Engineer: The target is the head-to-tail stopper, with this sequence: MSDQRSRVLAGVTRALAEVGEDLTVSRTVTTPNPSNPTLPGVTETTVHSCRGYVYPLEKWDPSTMTRNTVTMVIMDTKSFDPPFVPERGDVVTDGRGREYRLLDRQNPRLLGDDMAFIHPTGAA

The starting design is a 67-residue minibinder: SEYRAYIIPLEPYLDEDGKERYEPHVIIGKKGASEFAQLKPNETKTVTVDGKTFTVSIDSDYNVTLR

This is the structural model for those sequences.
């Protein structure tokens, strides 16, 4: 177990408390009409608040051998109200109303149940 | 009221040589005013936060200097 990793993650929690912002995470689910699938389904949207930060990150893409800028979202796992685990497809909205769609490419650097969720995002 | 630098961890990624990297990144600011900076070890950058200019650097041990 790395003490340096733990100190960096604790620093993230402190950073999000101090300079992060309140974000909302929305998940939309459409349930098909069980009696007649050709009819419009029922759409439900759930909304959760959290503390997080949106930032641009340059990454090397080995498949194209280029540097790409990816918009990232880091979120404090314990700040979700109600409690929630974000997934690919969820939409994050920042305090200015800008929307970011979470991608499924997550490879968090974890020590078990870590203190932050980190997601690349696509354009809203 | 005082500006500070906070280190955030990032996911490992492959660099141009195919080597796995874990670059330190920082958020510089105070409540209500912040900017993100991507730094390589032993690199120095200028960052502007809310109209104020800072020089930020980070060493290979994650020690951050903000001026």
């Amino acid at each position: 177990m790395s003490d340096q990793r733990s100190r960096v993650l604790a620093g993230v929690t402190r950073a999000l408390a101090e300079v992060g912002e309140d974000l909302t995470v929305s998940r939309t689910v459409t349930t098909p009409n069980p009696s007649n699938p050709t009819l419009p389904g029922v759409t439900e949207t759930t909304v959760h608040s959290c503390r997080g930060y949106v930032y641009p990150l340059e990454k090397w893409d080995p498949s194209t051998m280029t540097r790409n800028t990816v918009t990232m979202v880091i979120m404090d796992t314990k700040s979700f109200d109600p409690p929630f685990v974000p997934e690919r497809g969820d939409v994050v909205t920042d305090g200015r109303g800008r929307e970011y769609r979470l991608l499924d490419r997550q490879n968090p650097r974890l020590l078990g149940d870590d203190m932050a969720f980190i997601h690349p995002t696509g354009a809203a | 009221s005082e500006y500070r630098a906070y280190i955030i961890p990032l996911e490992p990624y492959l660099d141009e040589d195919g080597k796995e990297r874990y670059e330190p990144h920082v958020i510089i600011g105070k409540k209500g005013a912040s900017e993100f900076a991507q730094l390589k070890p032993n690199e120095t950058k200028t960052v502007t936060v809310d109209g104020k200019t800072f020089t930020v650097s980070i060493d290979s041990d994650y020690n951050v200097t903000l001026r």

Where does it sit?

Analyst: Its strands lie against a target helix, from Val8 to Val19, and a target strand carrying Tyr53, Tyr55 and Leu57. All structures and binding outcomes here are computed, with no measurements behind them.

Engineer: What do Pro9Thr and Lys30Arg do to the binder?

Analyst: Computed binding goes up sharply, and both enter the baseline. Pro9 rests on target Val8 and Val12, whereas Thr9 grazes Tyr55, Pro108, Leu111 and Ile118. Position 30 stays peripheral. Binder Ile8 gains target Ile74, and binder Lys31 forms a backbone hydrogen bond with target Glu18. Removing proline may let the strand settle, though neither change is isolated.

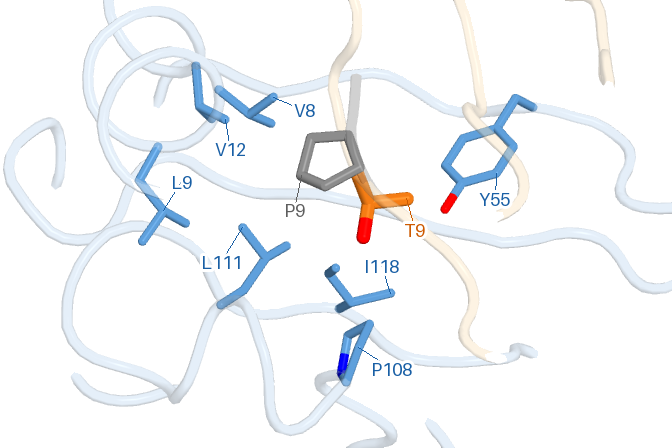
Pro9Thr, old side chain gray and new orange, with target residues including Val8, Val12 and Pro108 in blue. Only one of the repeated predictions is pictured each time, with dashes for its possible hydrogen bonds; some don't hold up in repeat predictions, and the text doesn't count them.

Engineer: What about Tyr22Trp, Ser34Leu and Gln38Tyr?

Analyst: A large predicted loss, with no reliable placement of the binder. The original residues hydrogen-bond to target Arg5, Tyr53 and the Glu58 backbone, respectively, so disturbing several polar anchors may be the cause.

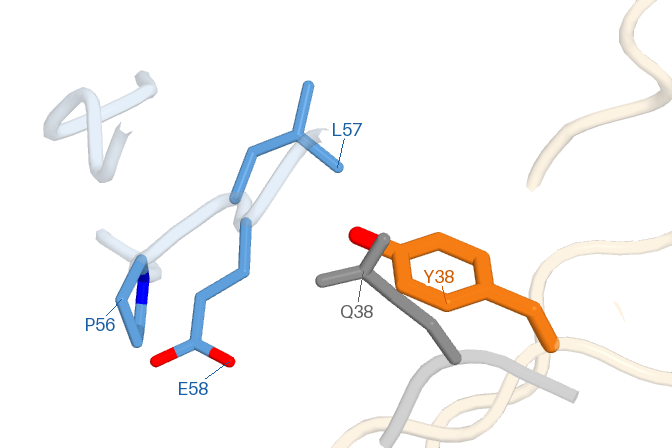
Gln38Tyr beside target Pro56, Leu57 and Glu58.

Engineer: And Leu10Glu with Arg30Leu?

Analyst: Computed binding goes down steeply, and the docking becomes uncertain. Binder Leu10 lies against target Val8 and Leu110, greasy neighbors that probably suit a carboxylate poorly. Arg30Leu may contribute too.

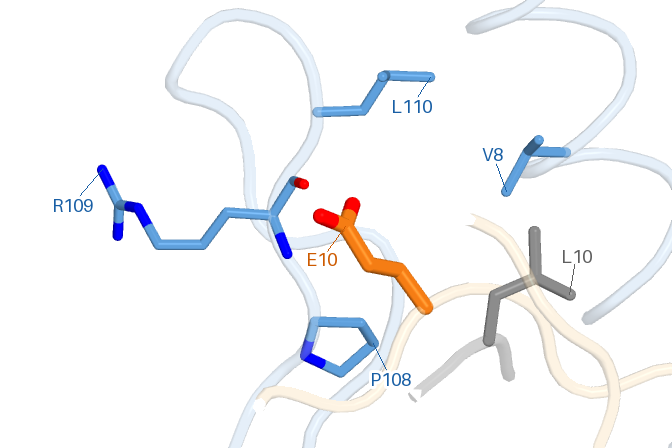
Leu10Glu near target Val8 and Leu110.

Engineer: How do Arg4His and Tyr22Trp fare?

Analyst: Computed binding holds level, so the baseline stays. His4 gives up a salt bridge to target Glu18 but also avoids the like charge of Arg14, perhaps an even trade. Trp22 keeps the packing against target Arg5 and Leu110 without the hydrogen bond. That points suspicion for the earlier loss toward Ser34Leu or Gln38Tyr.

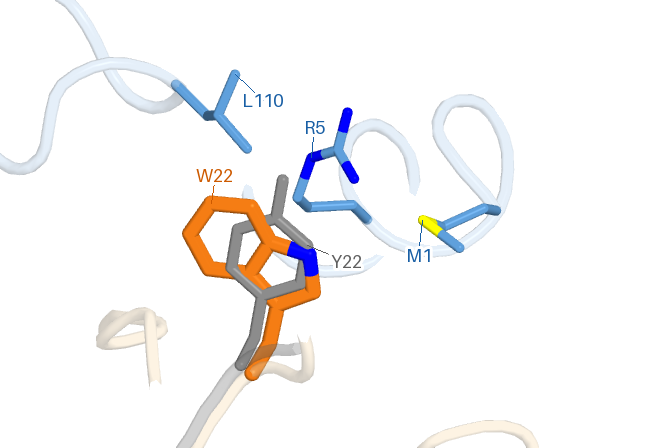
Tyr22Trp with target Met1, Arg5 and Leu110.

Engineer: What happens with Tyr6Ile, Arg30Trp and Ser34Ile?

Analyst: The predicted effect is strongly negative. The variant removes the hydroxyls of binder Tyr6 and Ser34, residues that hydrogen-bond to target Glu18 and Tyr53. No trustworthy complex emerges, so the responsible change is unclear.

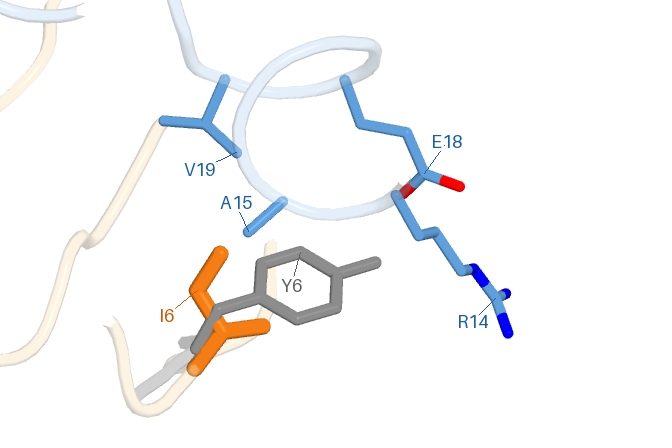
Tyr6Ile, overlaid on the baseline pose, by target Arg14, Ala15, Glu18 and Val19.

Engineer: And Ile27Tyr with Phe36Trp?

Analyst: This brings a large predicted loss. Position 27 keeps target Val19 but loses Tyr53, while position 36 keeps Tyr55 and Pro56 but loses Tyr53 and Leu57. Contacts shift elsewhere too, suggesting that the bigger rings push the sheet out of place.

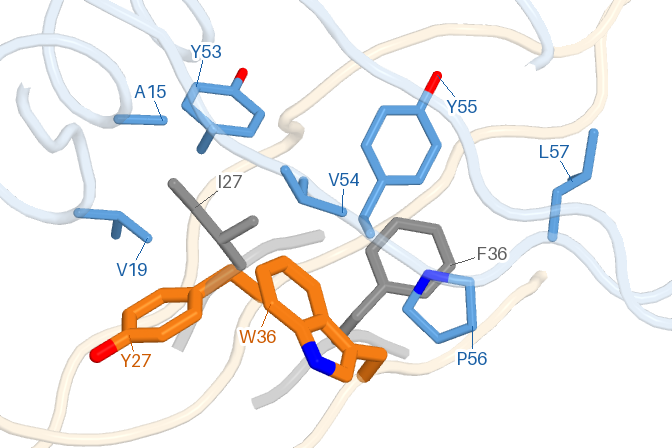
Phe36Trp and Ile27Tyr against target Val19, Tyr53, Tyr55 and Leu57.

Engineer: What comes of Tyr6Arg and Leu10Glu?

Analyst: Computed binding goes down. Arg6 forms a salt bridge with target Glu18, and Glu10 with target Arg5, but their packing on target Arg14, Val8 and Leu110 disappears. Charge pairs must compete with water and apparently do not repay that packing.

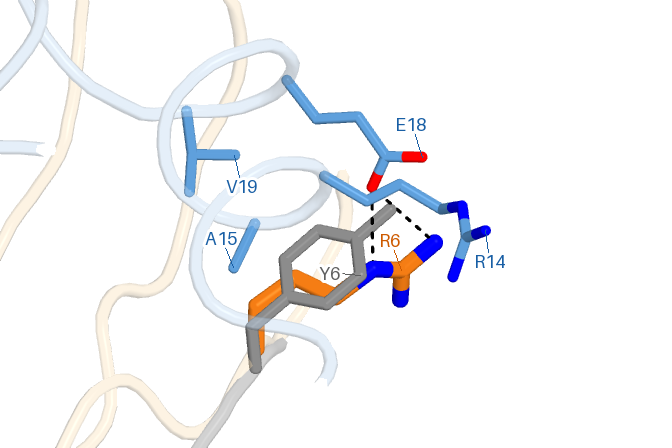
Tyr6Arg alongside target Arg14, Ala15, Glu18 and Val19.

Engineer: How about Tyr6Phe and Thr9Asn?

Analyst: A predicted gain, and this variant becomes the baseline. Phe6 drops the hydrogen bond to target Glu18, keeps the helix packing and adds Gly11, so the hydroxyl looks dispensable. Asn9 sits against target Pro108, which threonine only brushes. Either change could be responsible.

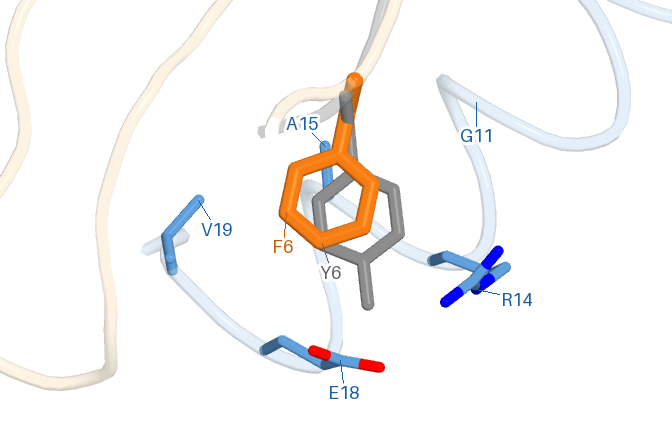
Tyr6Phe with target Gly11, Arg14, Ala15, Glu18 and Val19.

Engineer: What do Gly29Tyr, Glu35Ile and Tyr62Gln give?

Analyst: Computed binding drops a long way, leaving no dependable pose. Binder Gly29 and Glu35 only skim the target, while Tyr62 leans on target Gln4 and makes a backbone hydrogen bond with Arg7. Losing that ring or the loop glycine's flexibility might matter.

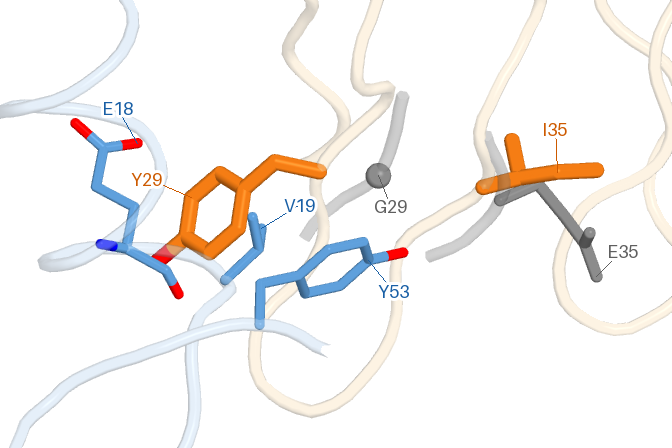
Gly29Tyr and Glu35Ile, overlaid on the baseline pose, near target Glu18, Val19 and Tyr53.

Engineer: And Ile7Met with Arg30Tyr?

Analyst: The predicted effect is neutral, and neither is kept. Met7 fits more closely against target Val8 than isoleucine does, and Tyr30 remains marginal. Target Val19 trades binder Phe6 for Ser34, so the shifts may cancel.

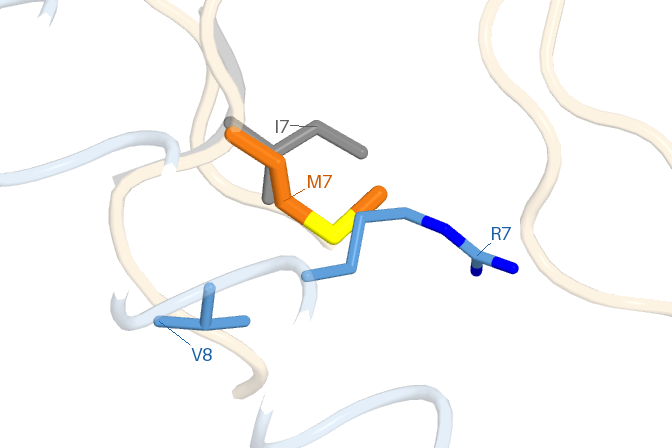
Ile7Met next to target Arg7 and Val8.

Engineer: What about Ile7Tyr, Ile27Tyr and Lys31Glu?

Analyst: The predicted loss is large, and the binder's position is unresolved. Of the replaced residues, only Ile27 is firmly engaged, against target Val19 and Tyr53. Tyrosine again may be too bulky there.

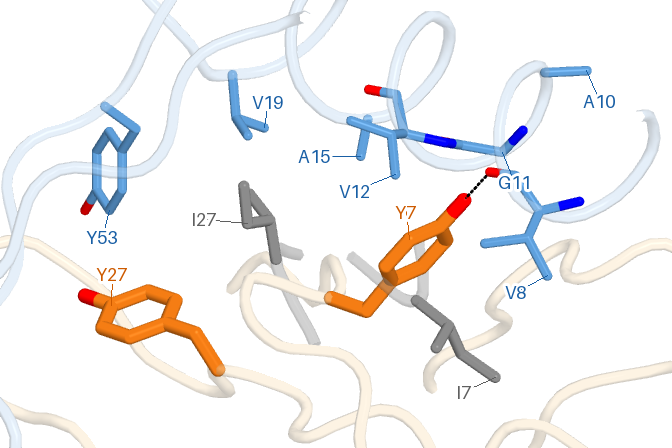
Ile7Tyr and Ile27Tyr among target Val8, Val12, Val19 and Tyr53.

Engineer: How do Phe6Thr, Ile27Leu and Glu35Asp compare?

Analyst: Computed binding is about unchanged, and the baseline stands. Thr6 retains only target Gly11 and Ala15, while Leu27 adds Ala15 to Val19 and Tyr53. Position 35 still hardly reaches target Tyr53. A ring at position 6 is thus not essential in this combination, possibly because leucine compensates.

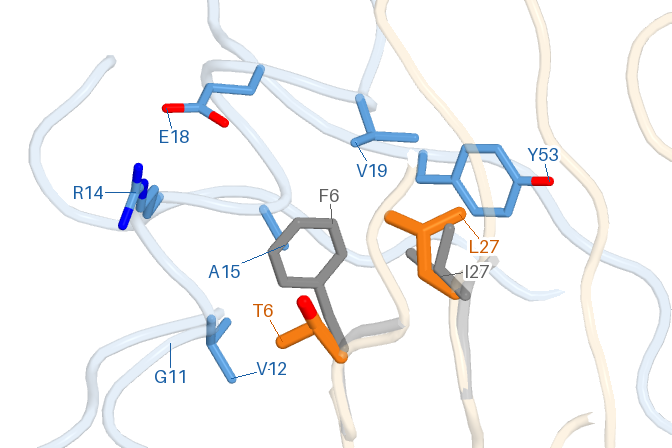
Phe6Thr and Ile27Leu facing target Gly11, Ala15, Val19 and Tyr53.

Engineer: And Pro24Ala, Lys31Glu and Val49Ile?

Analyst: The predicted effect is positive, and all three join the baseline. Where Lys31 merely grazes the target helix, Glu31 makes a salt bridge with target Arg51 and a backbone hydrogen bond with Glu18. Binder Ile27 also gains target Ala15. Positions 24 and 49 have no lasting target contact, so the charge reversal is the likeliest cause, though effects on the fold remain possible.

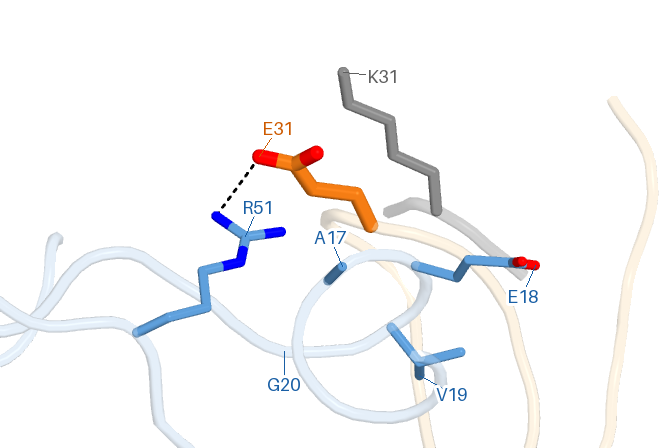
Lys31Glu near target Glu18, Val19 and Arg51.

Engineer: What follows from Tyr22Gln, His25Met and Ile27Trp?

Analyst: Computed binding falls heavily, with no credible docking. The variant removes rings resting on target Arg5 and Leu57, and puts tryptophan where isoleucine fits among target Ala15, Val19 and Tyr53. Crowding is plausible but cannot be separated from the other changes.

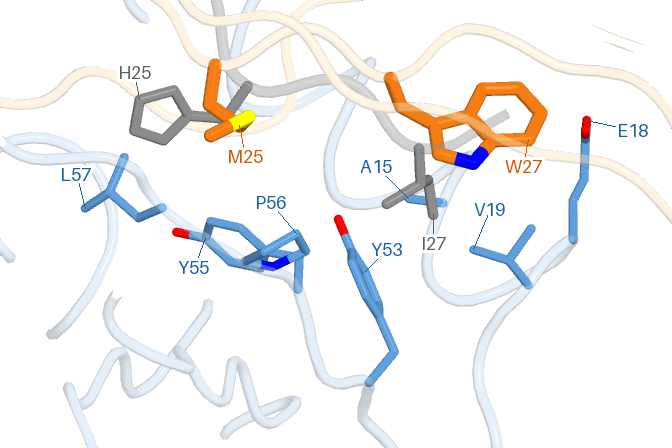
Ile27Trp and His25Met by target Ala15, Val19, Tyr53 and Leu57.

Engineer: What about Ile7Pro, Asn9Gly and Glu31Lys?

Analyst: They give a predicted loss. In this baseline, Asn9 hydrogen-bonds to target Arg5 and contacts Pro108 and Ile118, whereas glycine just brushes Leu9. Lys31 forfeits the links to target Arg51 and Glu18. Pro7 still meets target Val8, although proline and glycine both tend to destabilize strands.

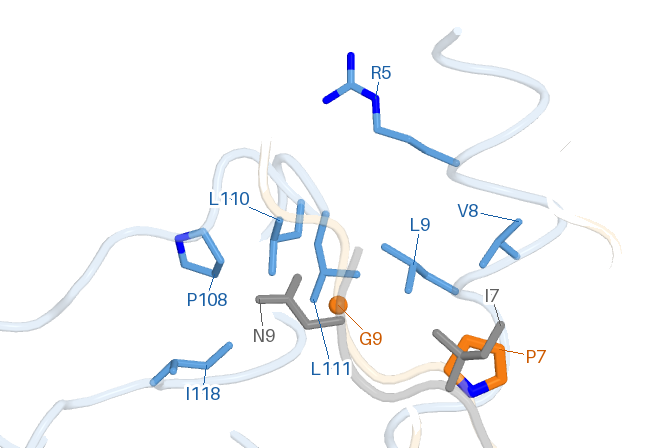
Asn9Gly and Ile7Pro with target Arg5, Val8, Pro108 and Ile118.

Engineer: And Ile27Tyr with Ser34Trp?

Analyst: The predicted effect is strongly negative. Tyr27 adds target Tyr55 and a hydrogen bond to the Val54 backbone, but Trp34 abandons serine's bond to target Tyr53 and lies on Val19. Binder Phe6, Ile8 and Glu31 also lose contacts, as though the added bulk pries the interface apart.

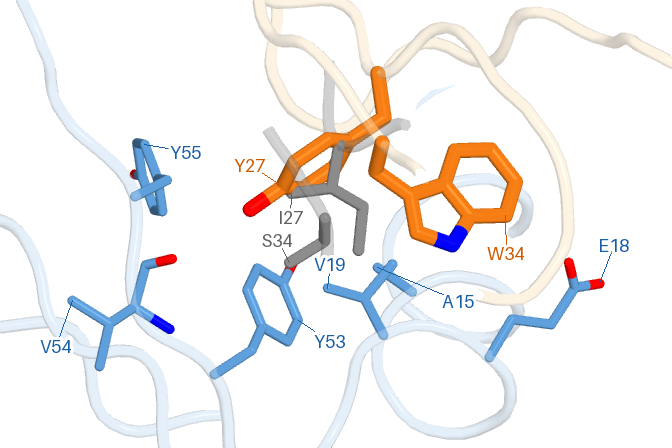
Ile27Tyr and Ser34Trp beside target Val19, Tyr53, Val54 and Tyr55.

Engineer: How do Leu10Tyr and Ser34Asp fare?

Analyst: Computed binding goes down. Tyr10 keeps target Val8 and reaches Gln4 and Leu110, but loses Leu9 and Arg5, including the backbone hydrogen bond. Asp34 preserves the bond to target Tyr53, though placing a charge against Val19 may carry a cost.

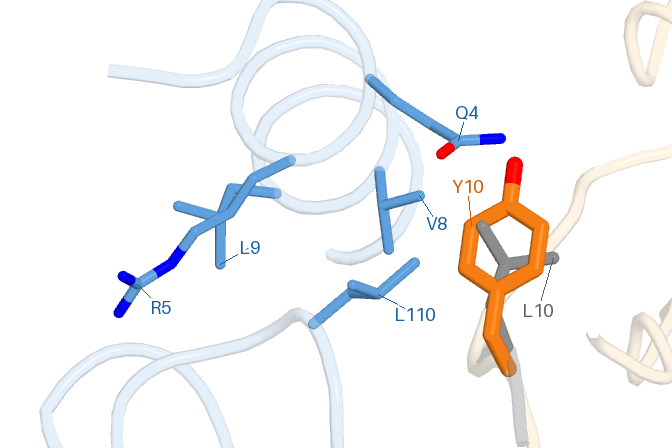
Leu10Tyr amid target Gln4, Arg5, Val8, Leu9 and Leu110.

Engineer: Which design comes out best overall?

Analyst: The one carrying Tyr6Phe, Pro9Asn, Pro24Ala, Lys30Arg, Lys31Glu and Val49Ile, a large predicted gain over the start with a confidently modelled interface: SEYRAFIINLEPYLDEDGKERYEAHVIIGREGASEFAQLKPNETKTVTIDGKTFTVSIDSDYNVTLR

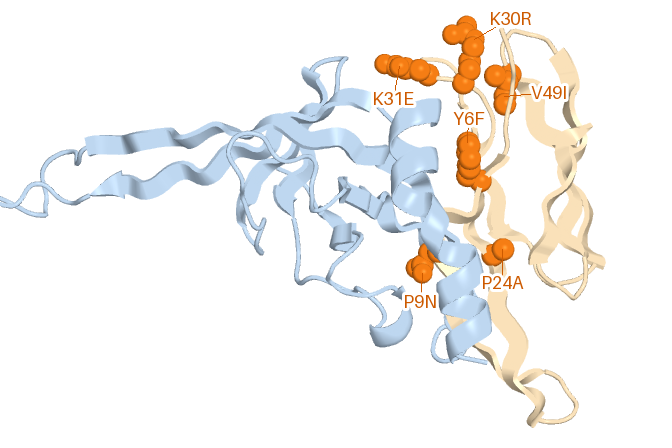
The final complex, target pale blue and binder pale orange, with side chains that differ from the start as orange spheres.

Engineer: So what does this target want from a binder?

Analyst: The predictions favor a snug hydrophobic face. Binder Phe6 covers the target helix around Ala15, although threonine is tolerated alongside Leu27. Binder Leu10 meets target Val8 and Leu9, and position 27 suits isoleucine or leucine between target Val19 and Tyr53. Binder Ile8, never varied, and Phe36 cover target Tyr55.

Around that face, they favor well-placed polar groups: Asn9 for target Arg5, Glu31 for target Arg51, a small Ser34 for target Tyr53, and Gln38 for the target's Glu58 backbone. They disfavor aromatics at binder position 27, bulk at 34, glutamate or tyrosine at 10, and proline or glycine in the first strand. Since every variant combines changes, these single-position preferences remain inferences.